An arginine on a strand, directly beside another in a loop, is the landmark of this site on an FHA domain-containing protein from Microcoleaceae. Facing it is a 64-residue minibinder with two helices.

Target: MSSGFGSDPIFQARLTPDNAKLLVRNSSSANQKFPLSQIRAIIGRSDAPMSIADIDLTECKIDNKSAISRRHAVIEWVEGKLQIIDLDSTNGTFVNGKQLLTTAPRQPSSPEILKSGDIIKLGNIELEVIADG

Starting binder: QASAEKYYELRQLYREAQDLYREYRYAINNDGGGNADAKRYAETAYYYYQYLYRRYLALKKELQ

Predicted structure:
Amino acid sequence: MSSGFGSDPIFQARLTPDNAKLLVRNSSSANQKFPLSQIRAIIGRSDAPMSIADIDLTECKIDNKSAISRRHAVIEWVEGKLQIIDLDSTNGTFVNGKQLLTTAPRQPSSPEILKSGDIIKLGNIELEVIADG
Amino acid sequence: QASAEKYYELRQLYREAQDLYREYRYAINNDGGGNADAKRYAETAYYYYQYLYRRYLALKKELQ
């Protein structure tokens, strides 16, 4: 057995809306989990009354500061695949260190397909995609 | 079954796009102060509306 194939299918369980979650890896809210059961969810920070984030990271602070935009990113299910799009956030969205880029200001980024184990960074907050069912 | 899921998504895309467009219209009609953050917020809603609407049209064409 080659060591390069240590990740069997059981370690990379298929993501479904029933088992997919975002696990907060850092900040004051480390270990919090957000279900990904909605077809489409806005990730962001609440600024009452102006913002309605489905996945609300307002309490995820490092050094009592938040680097999350009110409408930072959207995470969604498209044809059974989980994807994320940056909504021209101030501090960016990264997947495994790769920044999601737009071709013009204010434009959403191209979608990035997510897999179990991927690390999403929104500003300074890190979230792990997990299958936790 | 797969078609039923796609028709449901089609309706969701349309509804969410319309909600974003109303949000944009409200923001531009009620931002008389020229606040840069409010303008950026309104503009991102508009462009996300366009993204969802393009997806709606593409899915609608697929389902013909």

Every structure and binding outcome here is predicted, and none is measured. Each variant is made from, and compared with, the best design so far, called the reference. Swaps are always in the binder.

What does A45H do in helix 2?

Prediction: It ranks lower. Ala45 only grazes target Arg71, and with histidine the complex has no reliable pose. The larger ring may not fit.

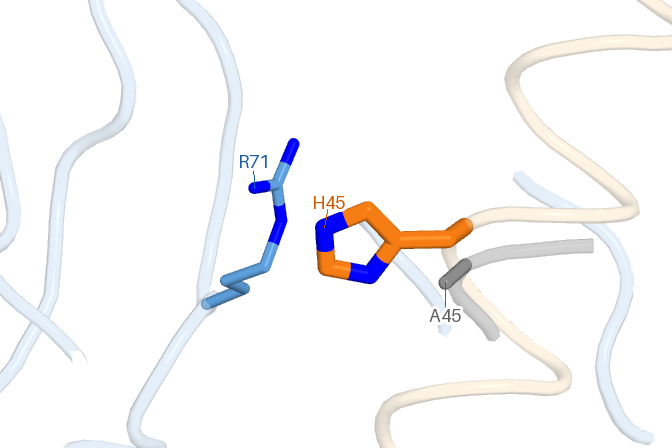
A45H beside target Arg71, with the old side chain gray, the new one orange and target residues blue. Each close-up shows one of several predicted models, with close polar atoms joined by dashes; the text goes by what most predictions agree on, which may be fewer bonds.

How does E9W fare in helix 1?

Prediction: The modelled interaction gets weaker. Glu9 forms a salt bridge with target Arg40, which bulky, neutral tryptophan cannot do, and the binder's placement becomes uncertain.

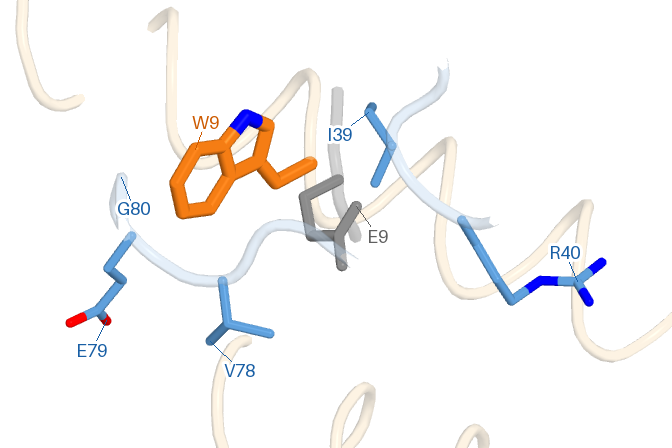
E9W with target Ile39, Arg40 and Val78.

What about E16Q, further along that helix?

Prediction: Predicted binding is essentially unchanged. Glutamine still rests against target Arg40 and replaces the salt bridge with a hydrogen bond, so the charge seems dispensable here.

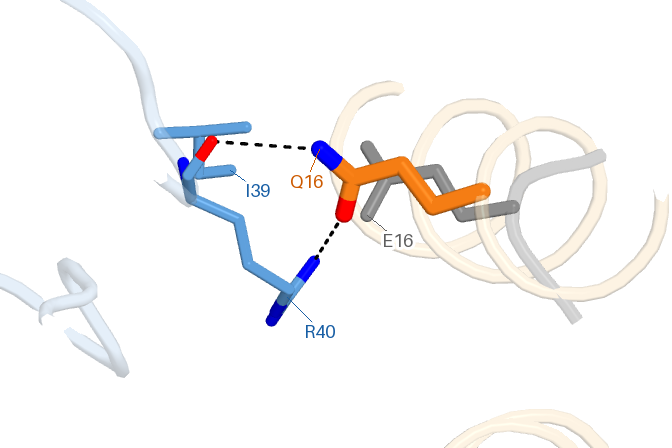
E16Q with target Ile39 and Arg40.

What follows from L13E in helix 1?

Prediction: This swap is expected to hurt. Leu13 just brushes target Arg40. Glutamate could in principle pair with that arginine, yet no dependable pose emerges.

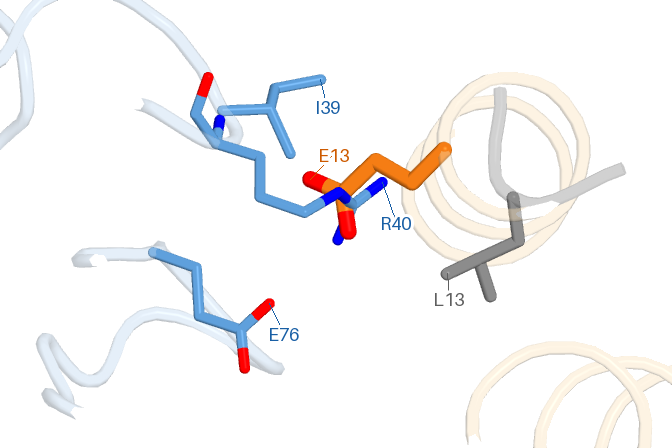
L13E laid onto the reference's pose, with target Ile39, Arg40 and Glu76.

And L13I at the same spot?

Prediction: It is inferior by the score, again without a settled pose. Leucine's faint contact explains neither result; perhaps its particular shape supports the binder's helices.

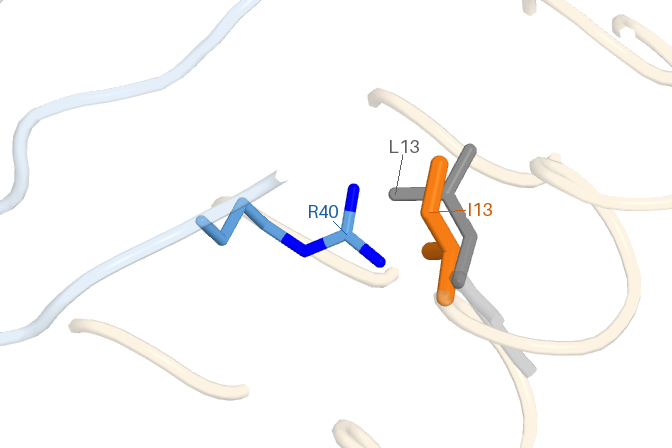
L13I beside target Arg40.

What does R40S/Y47L do in helix 2?

Prediction: It ranks about level. Serine gives up binder Arg40's bonds to target Asp88, but also removes a positive charge near target Arg106. Leu47 keeps tyrosine's contacts with target Arg106 and Gln107, adding Leu87 and Asp88. Gains and losses may cancel.

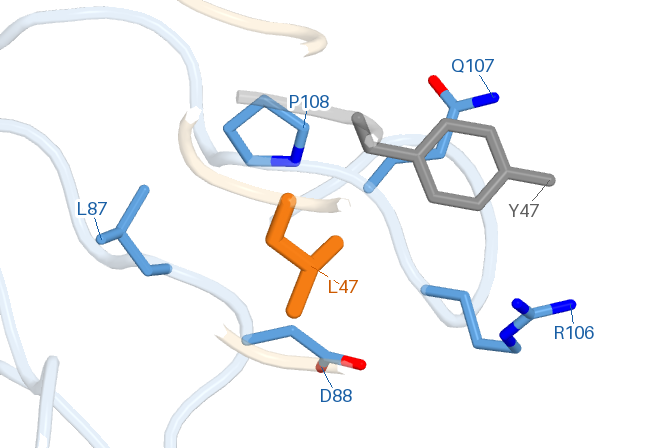
Y47L with target Leu87, Asp88, Arg106 and Gln107.

How does G32Y/Y41D compare?

Prediction: Predicted binding is improved. Tyr41, in helix 2, lies against target Arg70 and Arg71 and hydrogen-bonds to the latter; Asp41 instead forms a salt bridge with Arg70. Loop position 32 makes no lasting target contact either way. Charge pairing is a plausible cause, though neither swap is tested alone. Both enter the reference.

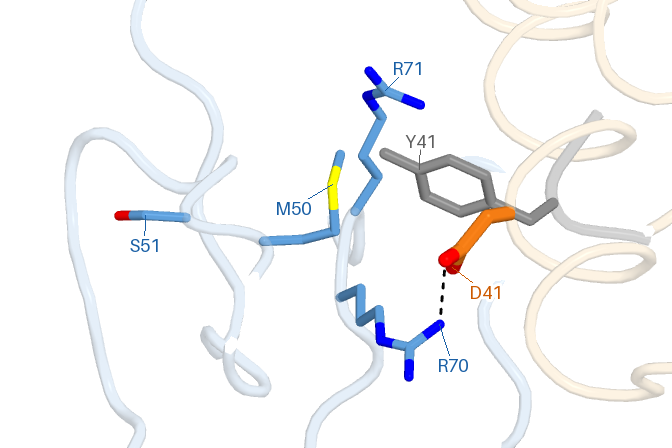
Y41D with target Arg70 and Arg71.

What comes of Y48L in helix 2?

Prediction: The variant ranks higher and becomes the reference. Leucine covers target Ile42, Val74 and Leu87 just as tyrosine does, while binder Thr44 gains a hydrogen bond to target Arg71 and binder Tyr47 reaches target Leu87. A smaller hydrophobic group may seat the helix more snugly.

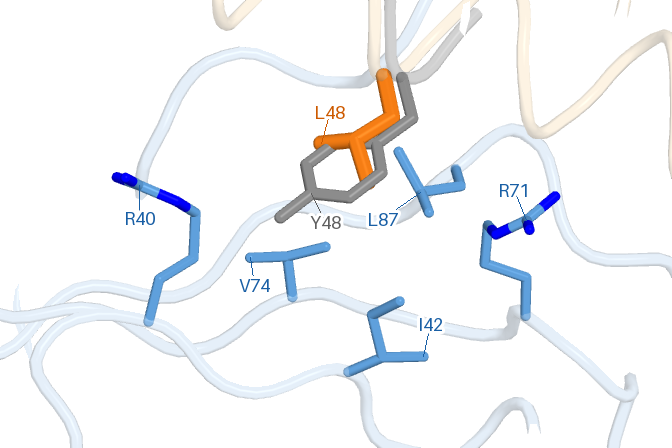
Y48L with target Ile42, Val74 and Leu87.

What happens a turn away, with Y51D?

Prediction: Predicted binding is sharply reduced, and no trustworthy pose remains. Tyr51 hydrogen-bonds to target Glu76 and Gln83 and leans on Ile85. Aspartate removes the ring and probably repels target Glu76.

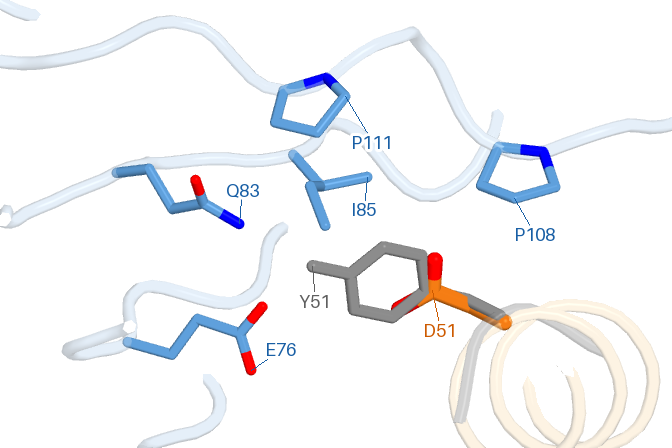
Y51D laid onto the reference's pose, with target Glu76, Gln83 and Ile85.

Where does E9D/Y47A land?

Prediction: The modelled interaction gets stronger, and both swaps are kept. Glu9 by now has no stable target contact, whereas Asp9 makes a salt bridge with target Arg40. Ala47 retains tyrosine's contacts with target Leu87 and Arg106 and adds a backbone-to-backbone hydrogen bond with Arg106. Binder Tyr24 also meets that arginine. Removing the ring may allow a closer approach, but the credit cannot be divided.

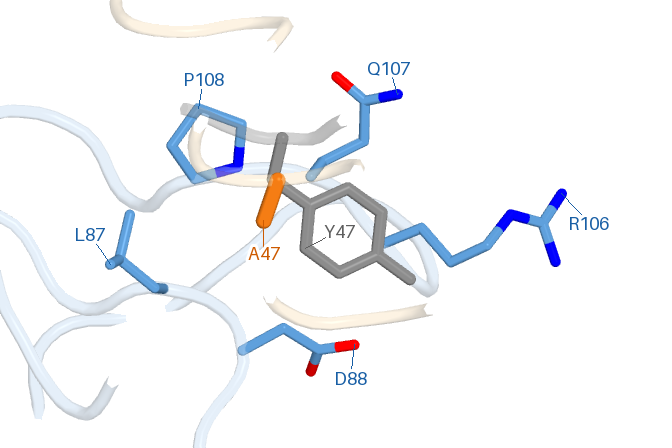
Y47A with target Leu87, Arg106 and Gln107.

What is the effect of E43M/A47S in helix 2?

Prediction: The ranking holds steady, so the reference stays. Methionine lies against target Arg106 as glutamate does. Serine preserves the backbone bond to that arginine and adds a hydrogen bond to the backbone of target Leu87, without evident benefit.

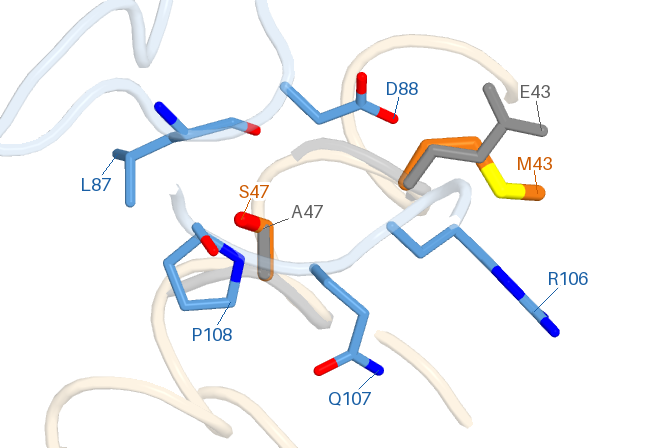
E43M/A47S with target Leu87 and Arg106.

How about Q50K on the same helix?

Prediction: Predicted binding stays much the same. Gln50 rests on target Pro108, and lysine touches both Pro108 and Gln107. Either long polar side chain seems adequate.

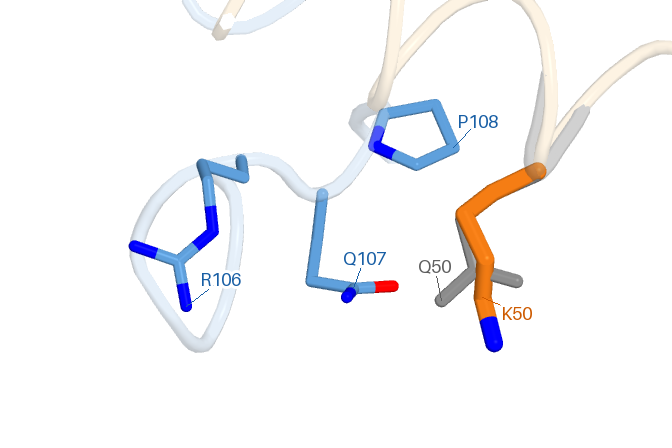
Q50K with target Gln107 and Pro108.

What does T44N do in helix 2?

Prediction: It is superior by the score and is carried forward. Thr44 now only skims target Arg71, Leu87 and Asp88. Asparagine hydrogen-bonds to the backbone of the last two, probably because its amide reaches further. Binder Leu20 also settles against target Arg71.

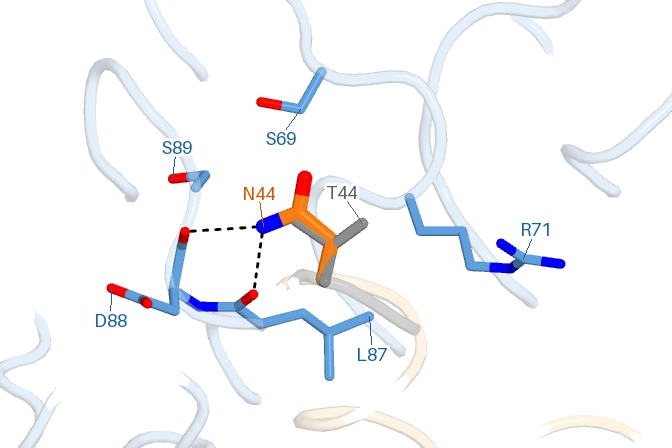
T44N with target Arg71, Leu87 and Asp88.

How does Y24D fare in helix 1?

Prediction: It ranks far lower. Tyr24 lies against target Arg106 and hydrogen-bonds to it. Aspartate forms a salt bridge instead, and binder Leu20 loses touch with target Arg71. Charge pairing apparently cannot replace the ring's broad contact.

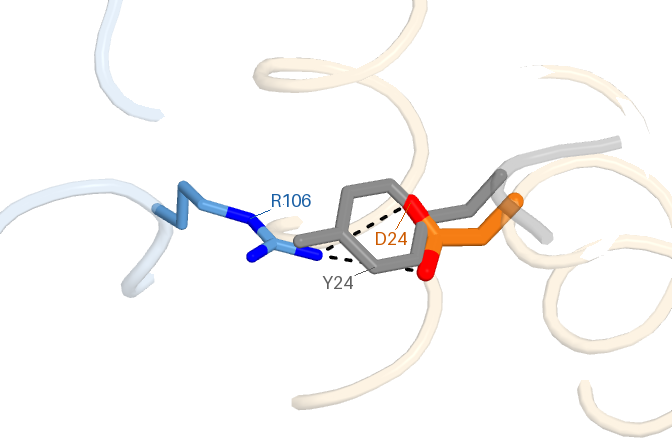
Y24D beside target Arg106.

What does A45H do in the current reference?

Prediction: The modelled interaction gets much weaker. Ala45 now sits against target Arg71. Histidine adds a hydrogen bond there, but binder Leu20 and Glu23 lose that arginine, and binder Tyr24 stops resting on target Arg106. The ring seems to push helix 1 away.

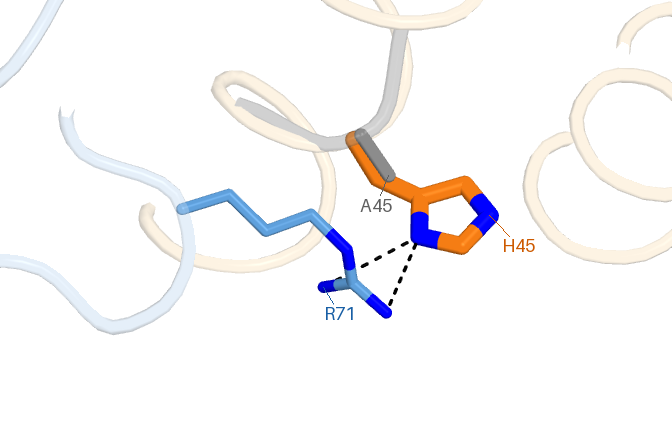
A45H beside target Arg71.

What follows from G34K/R40K?

Prediction: The score shows no real change. Loop position 34 stays clear of the target. Binder Arg40 now scarcely reaches target Thr90, while lysine contacts it and forms a salt bridge and hydrogen bond with target Asp88. These extra bonds bring no apparent gain.

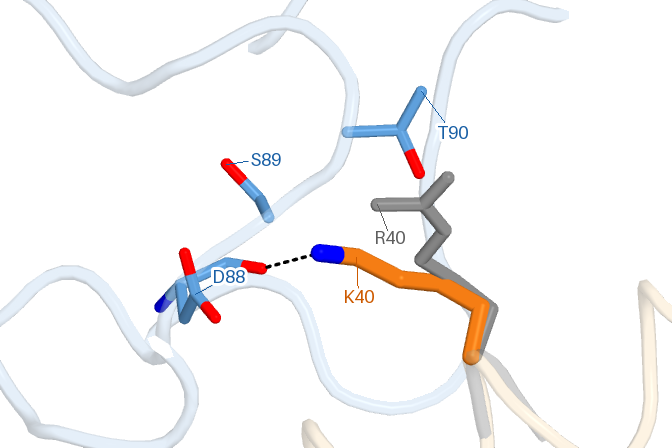
R40K with target Asp88 and Thr90.

What about Y51F?

Prediction: Predicted binding is reduced. Phenylalanine still covers target Val74, Glu76, Ile85 and Pro108, but cannot hydrogen-bond to Glu76. Binder Asp9 and Leu13 also lose target Arg40, suggesting that the hydroxyl helps position the whole binder.

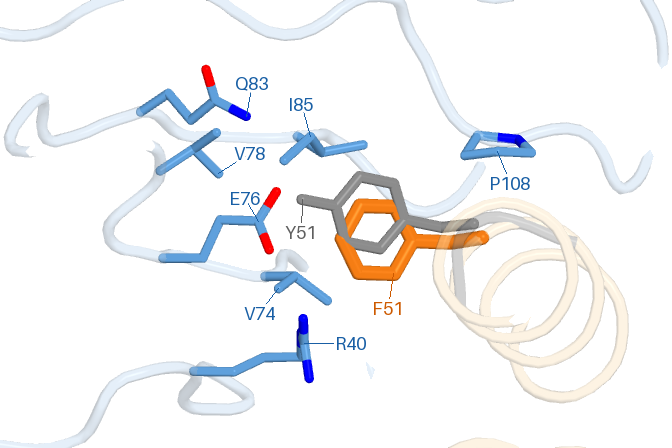
Y51F with target Val74, Glu76, Ile85 and Pro108.

How does A42L/A45H compare?

Prediction: The pair is expected to hurt. Position 42, in helix 2, stays off the target. His45 touches target Arg71 as alanine does, and binder Asp41 gains a salt bridge there, but the same helix 1 contacts vanish as with A45H alone. That points to histidine as the likely cause.

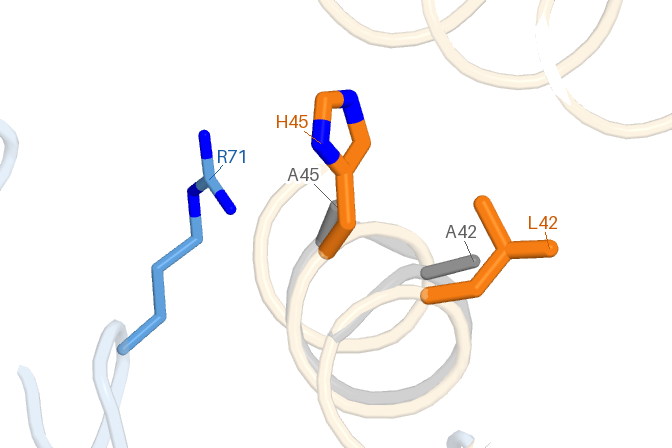
A42L/A45H with target Arg71.

What comes of N44Y/R55Y in helix 2?

Prediction: It is far inferior by the score, with no reliable pose. The swaps replace Asn44, bonded to the backbone of target Leu87 and Asp88, and Arg55, which pairs with target Glu76 and touches Val78. Either loss, or the added bulk, could be responsible.

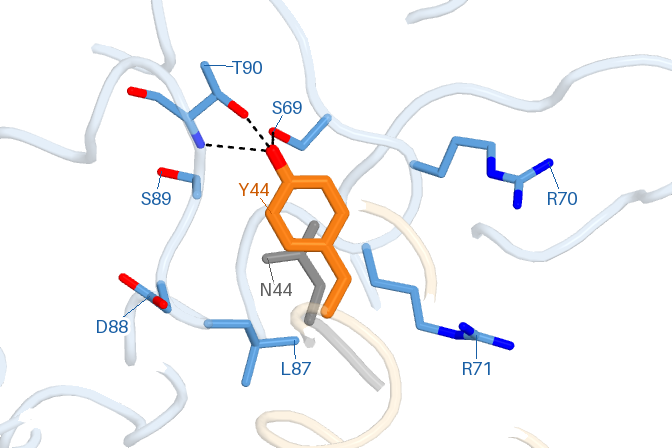
N44Y with target Arg71, Leu87 and Asp88.

The best design overall carries E9D/G32Y/Y41D/T44N/Y47A/Y48L. It ranks far above the start, and its predicted interface is confident.

Final binder: QASAEKYYDLRQLYREAQDLYREYRYAINNDYGGNADAKRDAENAYALYQYLYRRYLALKKELQ

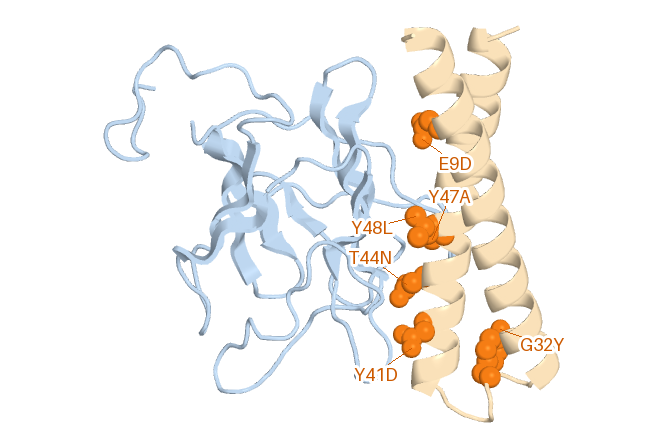
The whole final complex, with the target pale blue, the binder pale orange and side chains that differ from the start as orange spheres.

What does this target want from a binder?

The predictions favor a close-fitting helix 2: alanine at 45 against target Arg71, a small residue at 47 near the backbone of target Arg106, and leucine at 48 on target Ile42 and Leu87. They also favor asparagine at 44, bonding to the target backbone at Leu87 and Asp88, and tyrosine at 51, offering both a ring and a hydroxyl for target Glu76. In helix 1, Leu13 and Tyr24 are worth keeping.

Binder Asp9, Glu23 and Asp41 pair with target Arg40, Arg71 and Arg70 respectively, and binder Arg55 with target Glu76, though the value of each bridge is not isolated. Binder positions 16, 40, 43 and 50 appear more tolerant.

The predictions argue against histidine at 45, tryptophan at 9, glutamate or isoleucine at 13, replacing Tyr24 with aspartate or Tyr51 with aspartate or phenylalanine, and placing tyrosines at 44 and 55 together. Even on this arginine-rich surface, an added acid is no substitute for fit in the modelled complex.